The target is a DUF3081 domain-containing protein from Gammaproteobacteria, and the sequence used may be just one domain of it. Its site combines a helical face with neighbouring strands and a loop, offering aromatic and aliphatic side chains alongside glutamates.

Target sequence: MKNDIEQMKILHVYESIMEHGTPTEFGKIYEGIEAYSDYDGYSVYLRGNGVELSIGFHNTYNLDYQQEHQKEAFLKKIDAILAKE

Starting minibinder, 84 residues: SMPRKYIKEMVEFIRELLEKFGGEGLRELLRMAEEILASYERGESKEVVKEKLRKLVKRFVKVAPEYAEKMLVIILAIVQYLDN

Predicted structure:
């Protein structure tokens, strides 16, 4: 239940970045977070601050980070982007 | 229910594209989307519904590639609610 709410928040942020961002090699970047998709893997990705988050069919949710403070900073940026909506 | 809401959003998005652009490809996609909604309403398993969604995404990318990213987001929302 709680994870569902968090994951839908991520999809909303993905849409915001794709709407407002500027192009990168793989997708778009907005407010320091890059968003891109992988149609072959049926997944979307957010990355920044040394963190990468994915949501997809085969791995519904995966968050890759090295240190806890990087994850916390990344999630704060995610919340900030959502709040601007 | 949340899966139903997003499945209906998928159907409406395809219906809007069909009204705007026409074509047998979009009609086929609409039929597939309507079957997914019916499958969900009949209470078929999440695995069956997800497989139908996977097939729809593959076809959608070929038929309307410029809208594939929006469709992918909608479909992933459906999958998230089906799994959780």
């Amino acid at each position: 239940m709680k994870n569902d709410i968090e994951q839908m928040k991520i999809l909303h942020v993905y849409e915001s970045i794709m709407e407002h961002g500027t192009p990168t090699e793989f997708g778009k970047i907005y407010e320091g977070i890059e968003a891109y998709s992988d149609y072959d893997g049926y997944s979307v990705y957010l990355r920044g601050n040394g963190v990468e988050l994915s949501i997809g069919f085969h791995n519904t949710y995966n968050l890759d980070y090295q240190q806890e403070h990087q994850k916390e900073a990344f999630l704060k940026k995610i919340d900030a982007i959502l709040a601007k909506e | 229910s949340m899966p139903r809401k997003y499945i209906k959003e998928m159907v409406e998005f395809i219906r809007e594209l069909l009204e705007k652009f026409g074509g047998e490809g979009l009609r086929e996609l609409l039929r597939m989307a309507e079957e997914i909604l019916a499958s969900y309403e009949r209470g078929e398993s999440k695995e069956v519904v997800k497989e139908k969604l996977r097939k729809l995404v593959k076809r959608f990318v070929k038929v309307a590639p410029e809208y594939a990213e929006k469709m992918l987001v909608i479909i992933l929302a459906i999958v998230q609610y089906l799994d959780n």

At the start, the binder's fourth helix lay against target M8, L11, Y14, Y39 and V44, among others, while its third helix met target Y42 and F57. Nothing here was measured: a prediction model supplied the structures, and its rating of each interface decided the outcomes. Each step edited the current lead, the best design up to that point.

## Step 1: D83N

Binder D83, at the end of helix 4, only grazed target T60. With the amide in its place, predicted binding was unchanged. N83 made the same glancing contact, suggesting that the charge mattered little, and the starting design remained the current lead.

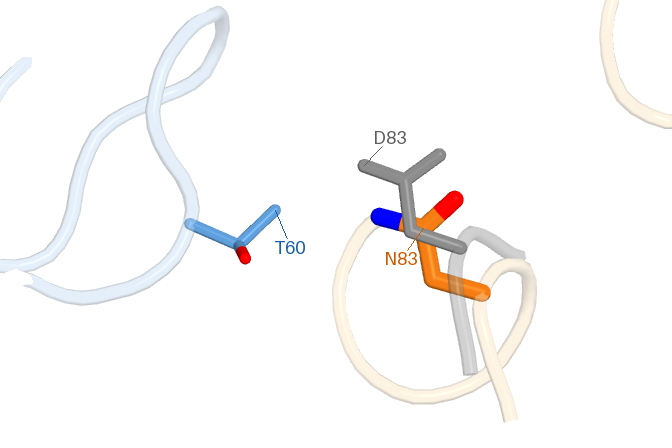
D83N beside target T60, with the old side chain in gray, the new one in orange and target residues in blue. The close-ups each come from a single predicted structure, whose polar contacts are dashed; a bond that most other predictions lack is treated as absent in the text.

## Step 2: V49I and L76N

Binder V49 had no consistent partner, whereas L76 rested against target L11, V44, G56 and F57. The modelled interface deteriorated, and both edits were dropped. The variant could not be placed reliably, so its contacts are unknown. A polar amide in a hydrophobic patch is the likelier cause, though the edits were not separated.

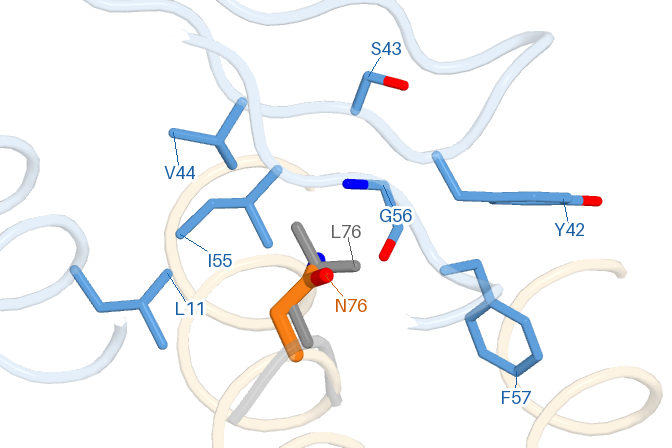
L76N with target L11, Y42, S43, V44, I55, G56 and F57.

## Step 3: E69D and Q80Y

On helix 4, binder E69 hydrogen-bonded to target Y14 and touched M18, while binder Q80 lay against target Q7 and T60. Together the edits improved predicted binding, and this variant became the current lead.

D69 hydrogen-bonded to target Y14, S37 and Y39, and binder Y80 covered target Q7 and M8, although binder N84 let go of target D4. The gain could have come from the shorter acid fitting among hydroxyl groups, the ring meeting methionine, or both.

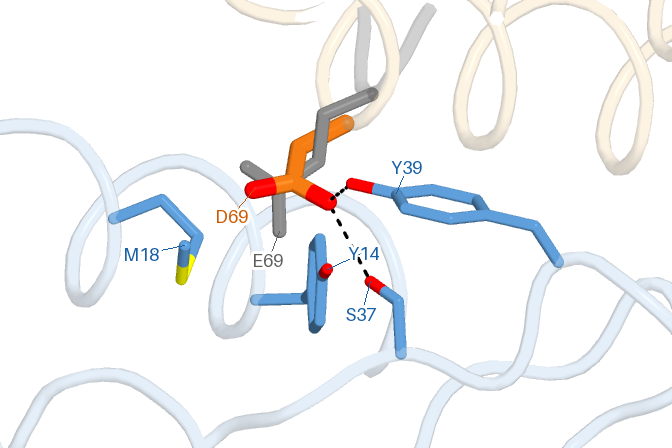
E69D with target Y14, M18, S37 and Y39.

## Step 4: R54I and L76E

Binder R54 lay along target Y42 and F57, and binder L76 against target L11, V44 and G56. Predicted binding was reduced, so neither edit was kept. I54 retained the arginine's partners, but E76 reached only target L11, and binder D69 lost its hydrogen bond to target Y14. The cost of putting a carboxylate against nonpolar side chains probably contributed.

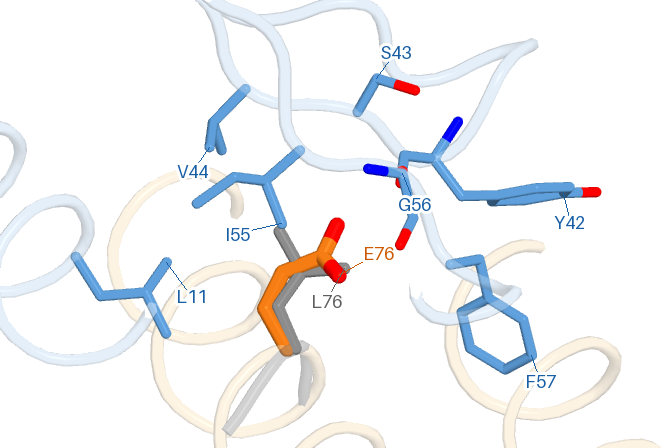
L76E among target residues including L11, V44, G56 and F57.

## Step 5: K50R and L53R

Both of these helix 3 residues leaned on F57 in the target's loop. The modelled interface deteriorated sharply, and the pair was discarded. No dependable binding arrangement emerged. Lysine to arginine is conservative, so suspicion falls mainly on L53R, which replaced a hydrophobic contact with a charge and may also have disturbed the binder's own packing.

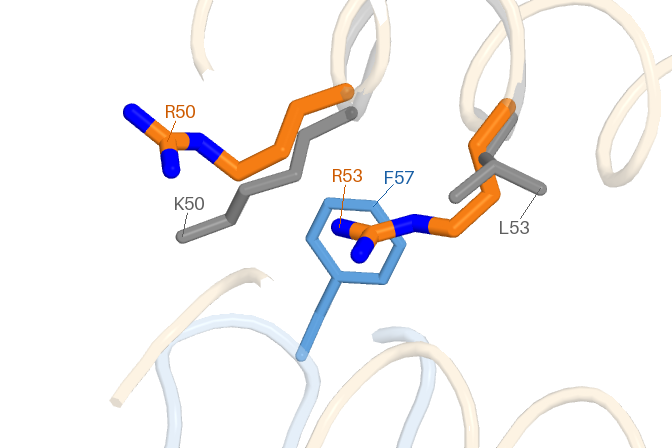
L53R and K50R near target F57, with the variant laid onto the earlier design's pose.

## Step 6: Y81E and D83T

In the current lead, binder Y81 touched target M8 and binder D83 touched target N59. The edits left predicted binding about where it was and were not carried forward. E81 largely withdrew from the methionine, while T83 added a hydrogen bond to target N59. Either the effects cancelled or these positions contributed little.

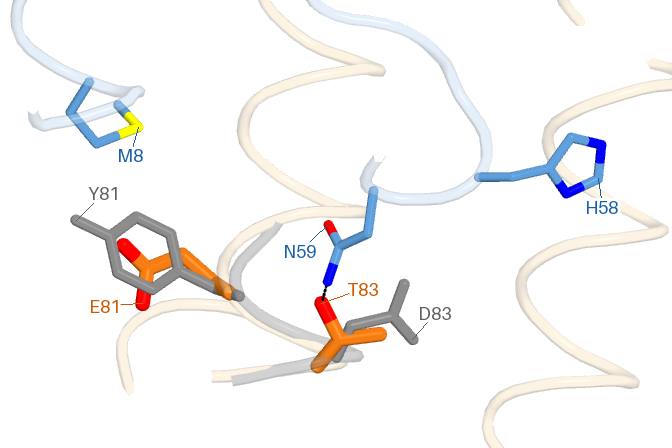
D83T and Y81E with target M8, H58 and N59.

## Step 7: L76F and Y80H

Binder L76 sat against target L11, V44 and G56, and binder Y80 against target Q7 and M8. This pair reduced predicted binding, and the current lead stood. H80 kept the same neighbours, while F76 additionally reached target Y42, S43, I55 and F57. Binder L72, however, lost target Y42. The larger ring may have crowded the site, although the histidine could share the blame.

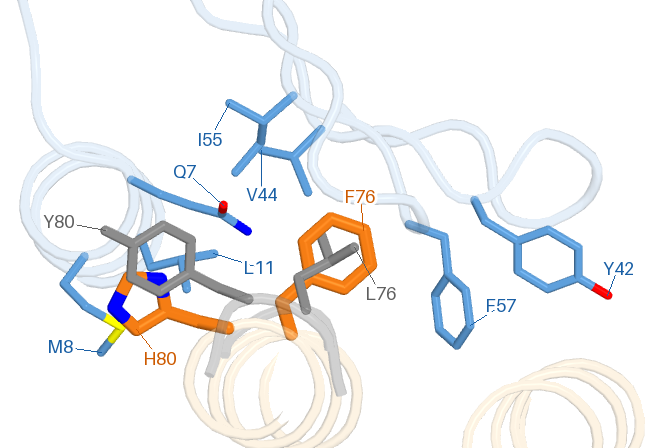
L76F and Y80H with target Q7, M8, L11, Y42, V44, I55 and F57.

## Step 8: D69F

Binder D69 had been hydrogen-bonding to target Y14, S37 and Y39. With phenylalanine there, the modelled interface improved greatly, and the edit joined the current lead.

The ring lay along the target helix against Y14, E15, M18 and E19, with a backbone hydrogen bond linking the residue to target Y39. Next door, binder K70 gained a salt bridge to target E19. Covering tyrosine, methionine and the aliphatic stems of the glutamates was probably worth more than the aspartate's hydrogen bonds, which must compete with water. Removing an acid near those glutamates may also have helped.

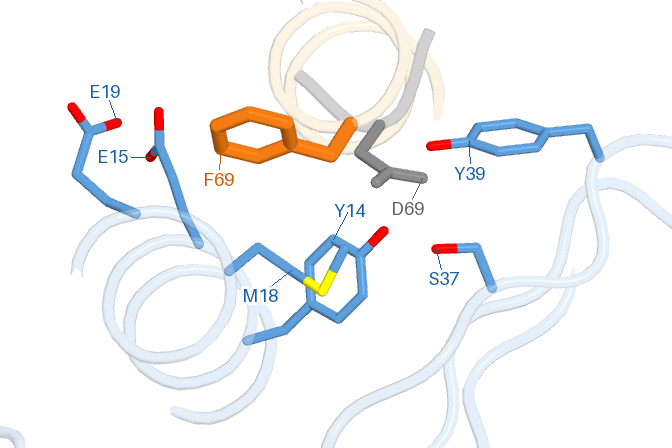
D69F with target Y14, E15, M18, E19, S37 and Y39.

## Step 9: R54D

Binder R54 spanned target Y42 and F57. Predicted binding fell steeply with aspartate, so the arginine stayed. D54 hydrogen-bonded to target Y42 but no longer reached target F57, and binder F69 lost touch with target E15. A short acid presumably cannot lie across aromatic rings as a longer or more hydrophobic side chain can.

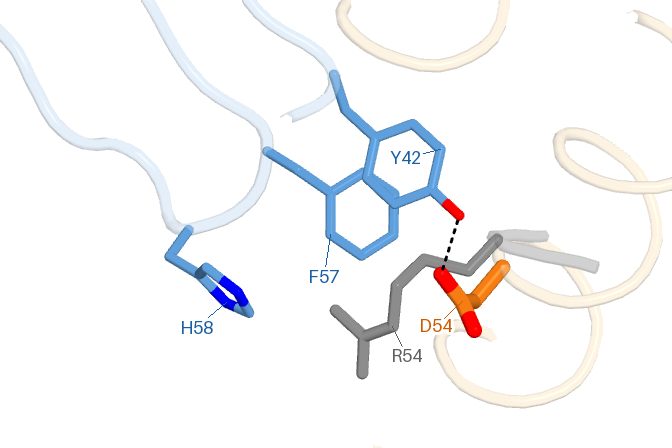
R54D with target Y42, F57 and H58.

## Step 10: Y80I

The ring of binder Y80 covered target Q7 and M8. Swapping it for isoleucine made no appreciable difference to predicted binding, and tyrosine was retained. I80 kept target Q7 and traded M8 for L11, which suggests that one hydrophobic contact could stand in for another here.

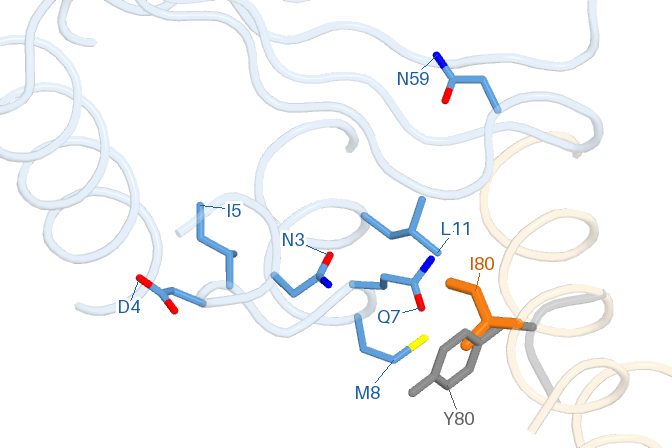
Y80I among target residues including Q7, M8 and L11.

## Step 11: Y6Q and L76H

Binder Y6, on helix 1, just brushed target M8, while binder L76 nestled against target L11, V44 and F57. A large deterioration of the modelled interface followed, and the edits were set aside.

Q6 found no lasting partner. H76 touched target L11, I55 and G56 and hydrogen-bonded to the backbone of Y42, but gave up V44 and F57. A polar ring seems a poor substitute for leucine on this patch, though Y6Q was not tested separately.

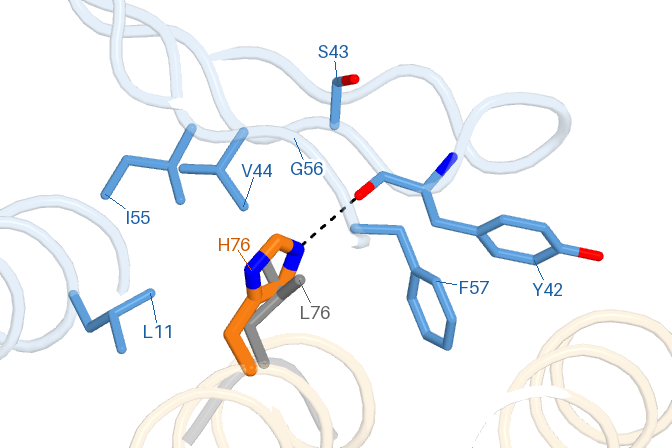
L76H with target L11, Y42, S43, V44, I55, G56 and F57.

## Step 12: K50Y and V57I

Binder K50 contacted target F57, and binder V57 contacted target Y42. Predicted binding was essentially unchanged, as was the current lead. Y50 extended to target H58 and I57 to target Y39, each keeping its earlier partner. The contacts do not explain why this wider coverage brought no benefit.

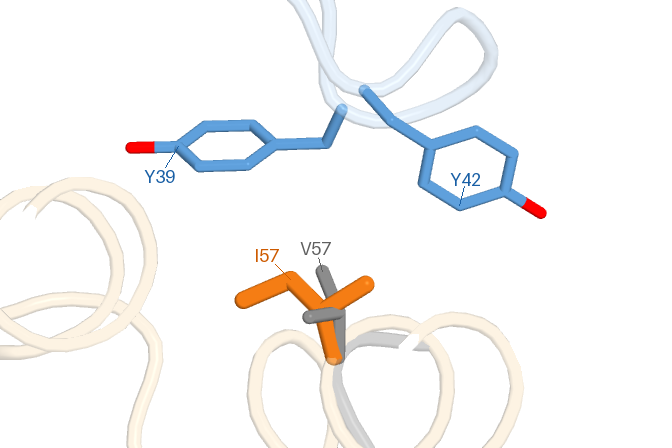
V57I with target Y39 and Y42.

## Step 13: K70Y

Binder K70 formed salt bridges with target E15 and E19. The modelled interface held steady with tyrosine, and the edit was not adopted. Y70 lay against both glutamates and hydrogen-bonded to target E19. Salt bridges open to solvent often yield little net energy, which may be why a neutral residue served as well.

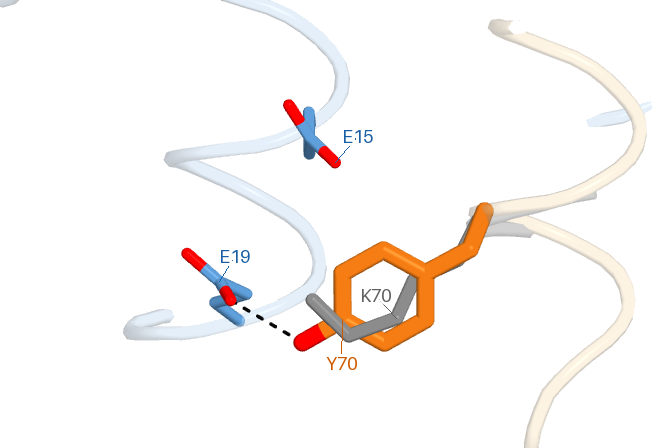
K70Y with target E15 and E19.

## Step 14: R54K and V57F

On helix 3, binder R54 touched target Y42 and F57, and binder V57 touched target Y42. Predicted binding was improved, and both edits entered the current lead.

K54 preserved the arginine's contacts, while the binder's new F57 met target Y39 and Y42. Isoleucine had reached the same tyrosines in step 12 without a gain, so any benefit at this position probably depended on the ring's size or flat face. The lysine may also have contributed.

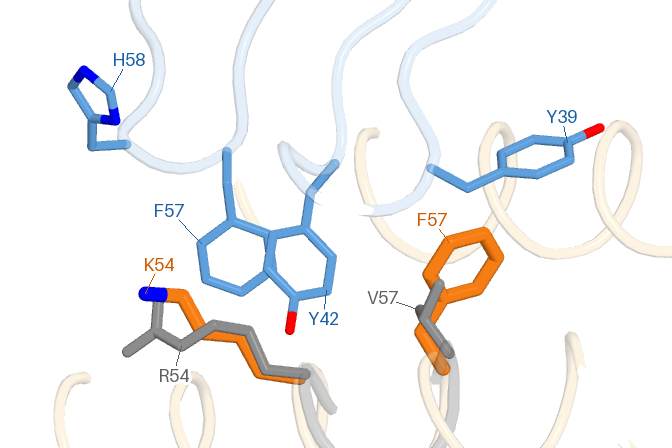
R54K and V57F with target Y39, Y42, F57 and H58.

## Step 15: L72F and L76A

Binder L72 fitted against target Y39, Y42 and V44, and binder L76, a turn away, against target L11, V44 and F57. The combination greatly reduced predicted binding and was rejected.

F72 spread toward target L11 and F57, which A76 now scarcely reached. Binder K50 and K54 both lost target F57, although other contacts formed. Extra bulk on one turn apparently could not replace the leucine on the next, and may itself have displaced helix 3.

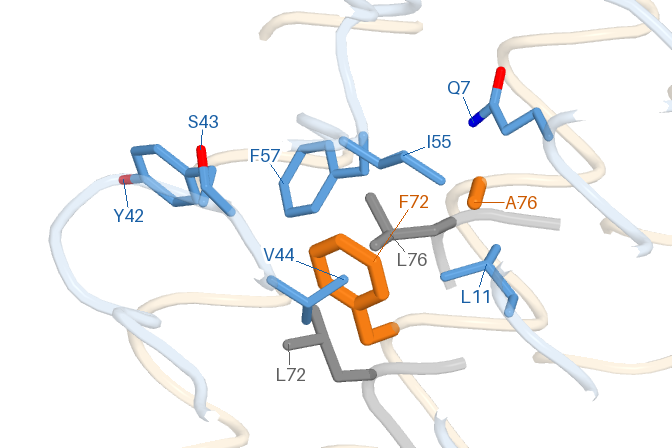
L72F and L76A with target Q7, L11, Y42, S43, V44, I55 and F57.

## Step 16: A68F

The methyl group of binder A68 sat against target Y39. On enlarging it, the modelled interface deteriorated severely, so alanine remained. F68 touched target M18 as well as Y39, but that tyrosine lost its backbone hydrogen bond with binder F69 and its contact with binder L72. The ring likely acted as a wedge where close approach was needed.

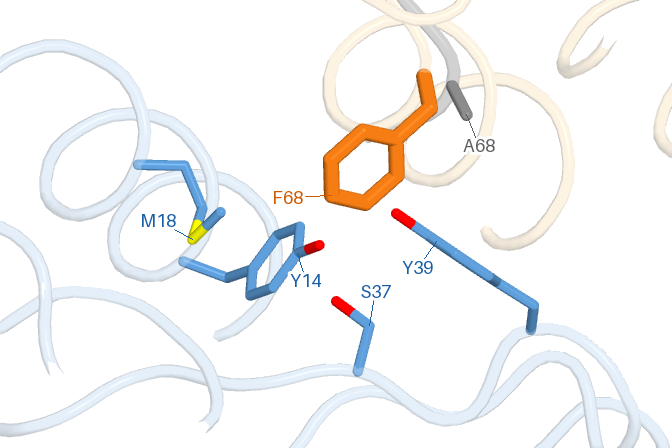
A68F with target Y14, M18, S37 and Y39.

## Step 17: K58Y and Y80I

Binder K58 only skimmed target Y42, and binder Y80 lay on target Q7 and M8. There was no real change in predicted binding, and the current lead was kept. Y58 stayed just as marginal, I80 met target D4, Q7 and L11, and binder K54 gained a backbone hydrogen bond with target Y42. Both edited positions appeared tolerant.

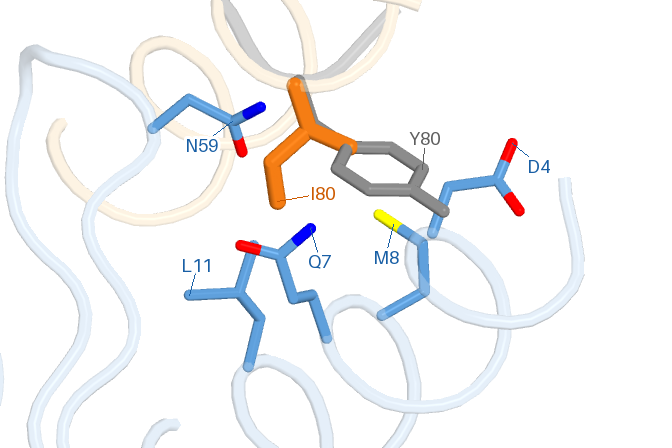
Y80I with target D4, Q7, M8, L11 and N59.

## What the predictions favor

The best design came from step 14. It carried R54K, V57F, E69F (by way of aspartate) and Q80Y, and its predicted binding was greatly improved over the start.

Final sequence: SMPRKYIKEMVEFIRELLEKFGGEGLRELLRMAEEILASYERGESKEVVKEKLKKLFKRFVKVAPEYAFKMLVIILAIVYYLDN

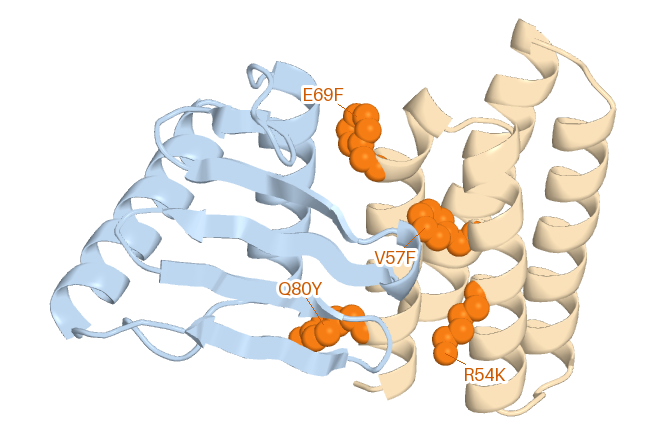
The whole final complex, with the target in pale blue, the binder in pale orange and side chains that differ from the start as orange spheres.

The predictions favor a largely hydrophobic face on helix 4, sized to fit each position. The clearest gain came from phenylalanine at binder position 69, against target Y14 and M18. Position 68 is best left small beside target Y39. Leucine suits position 76, facing target L11, V44 and F57: variants with polar, charged, larger or smaller residues there all fared worse, although each carried a second edit. The best design also kept leucine at 72.

On helix 3, the predictions favor covering the target's Y39, Y42 and F57. That meant leucine at binder position 53, a long basic side chain at 54 and phenylalanine at 57, though the evidence for 53 and 57 came from paired edits. Binder positions 50, 58, 70, 81 and 83 each tolerated a substitution, and 80 took tyrosine or isoleucine equally well.

The changes to avoid are a short acid at 54, bulk at 68, and probably a charge at 53 or the loss of leucine at 76. In these models, new contacts did not make up for disturbing the packing around the target's aromatic residues.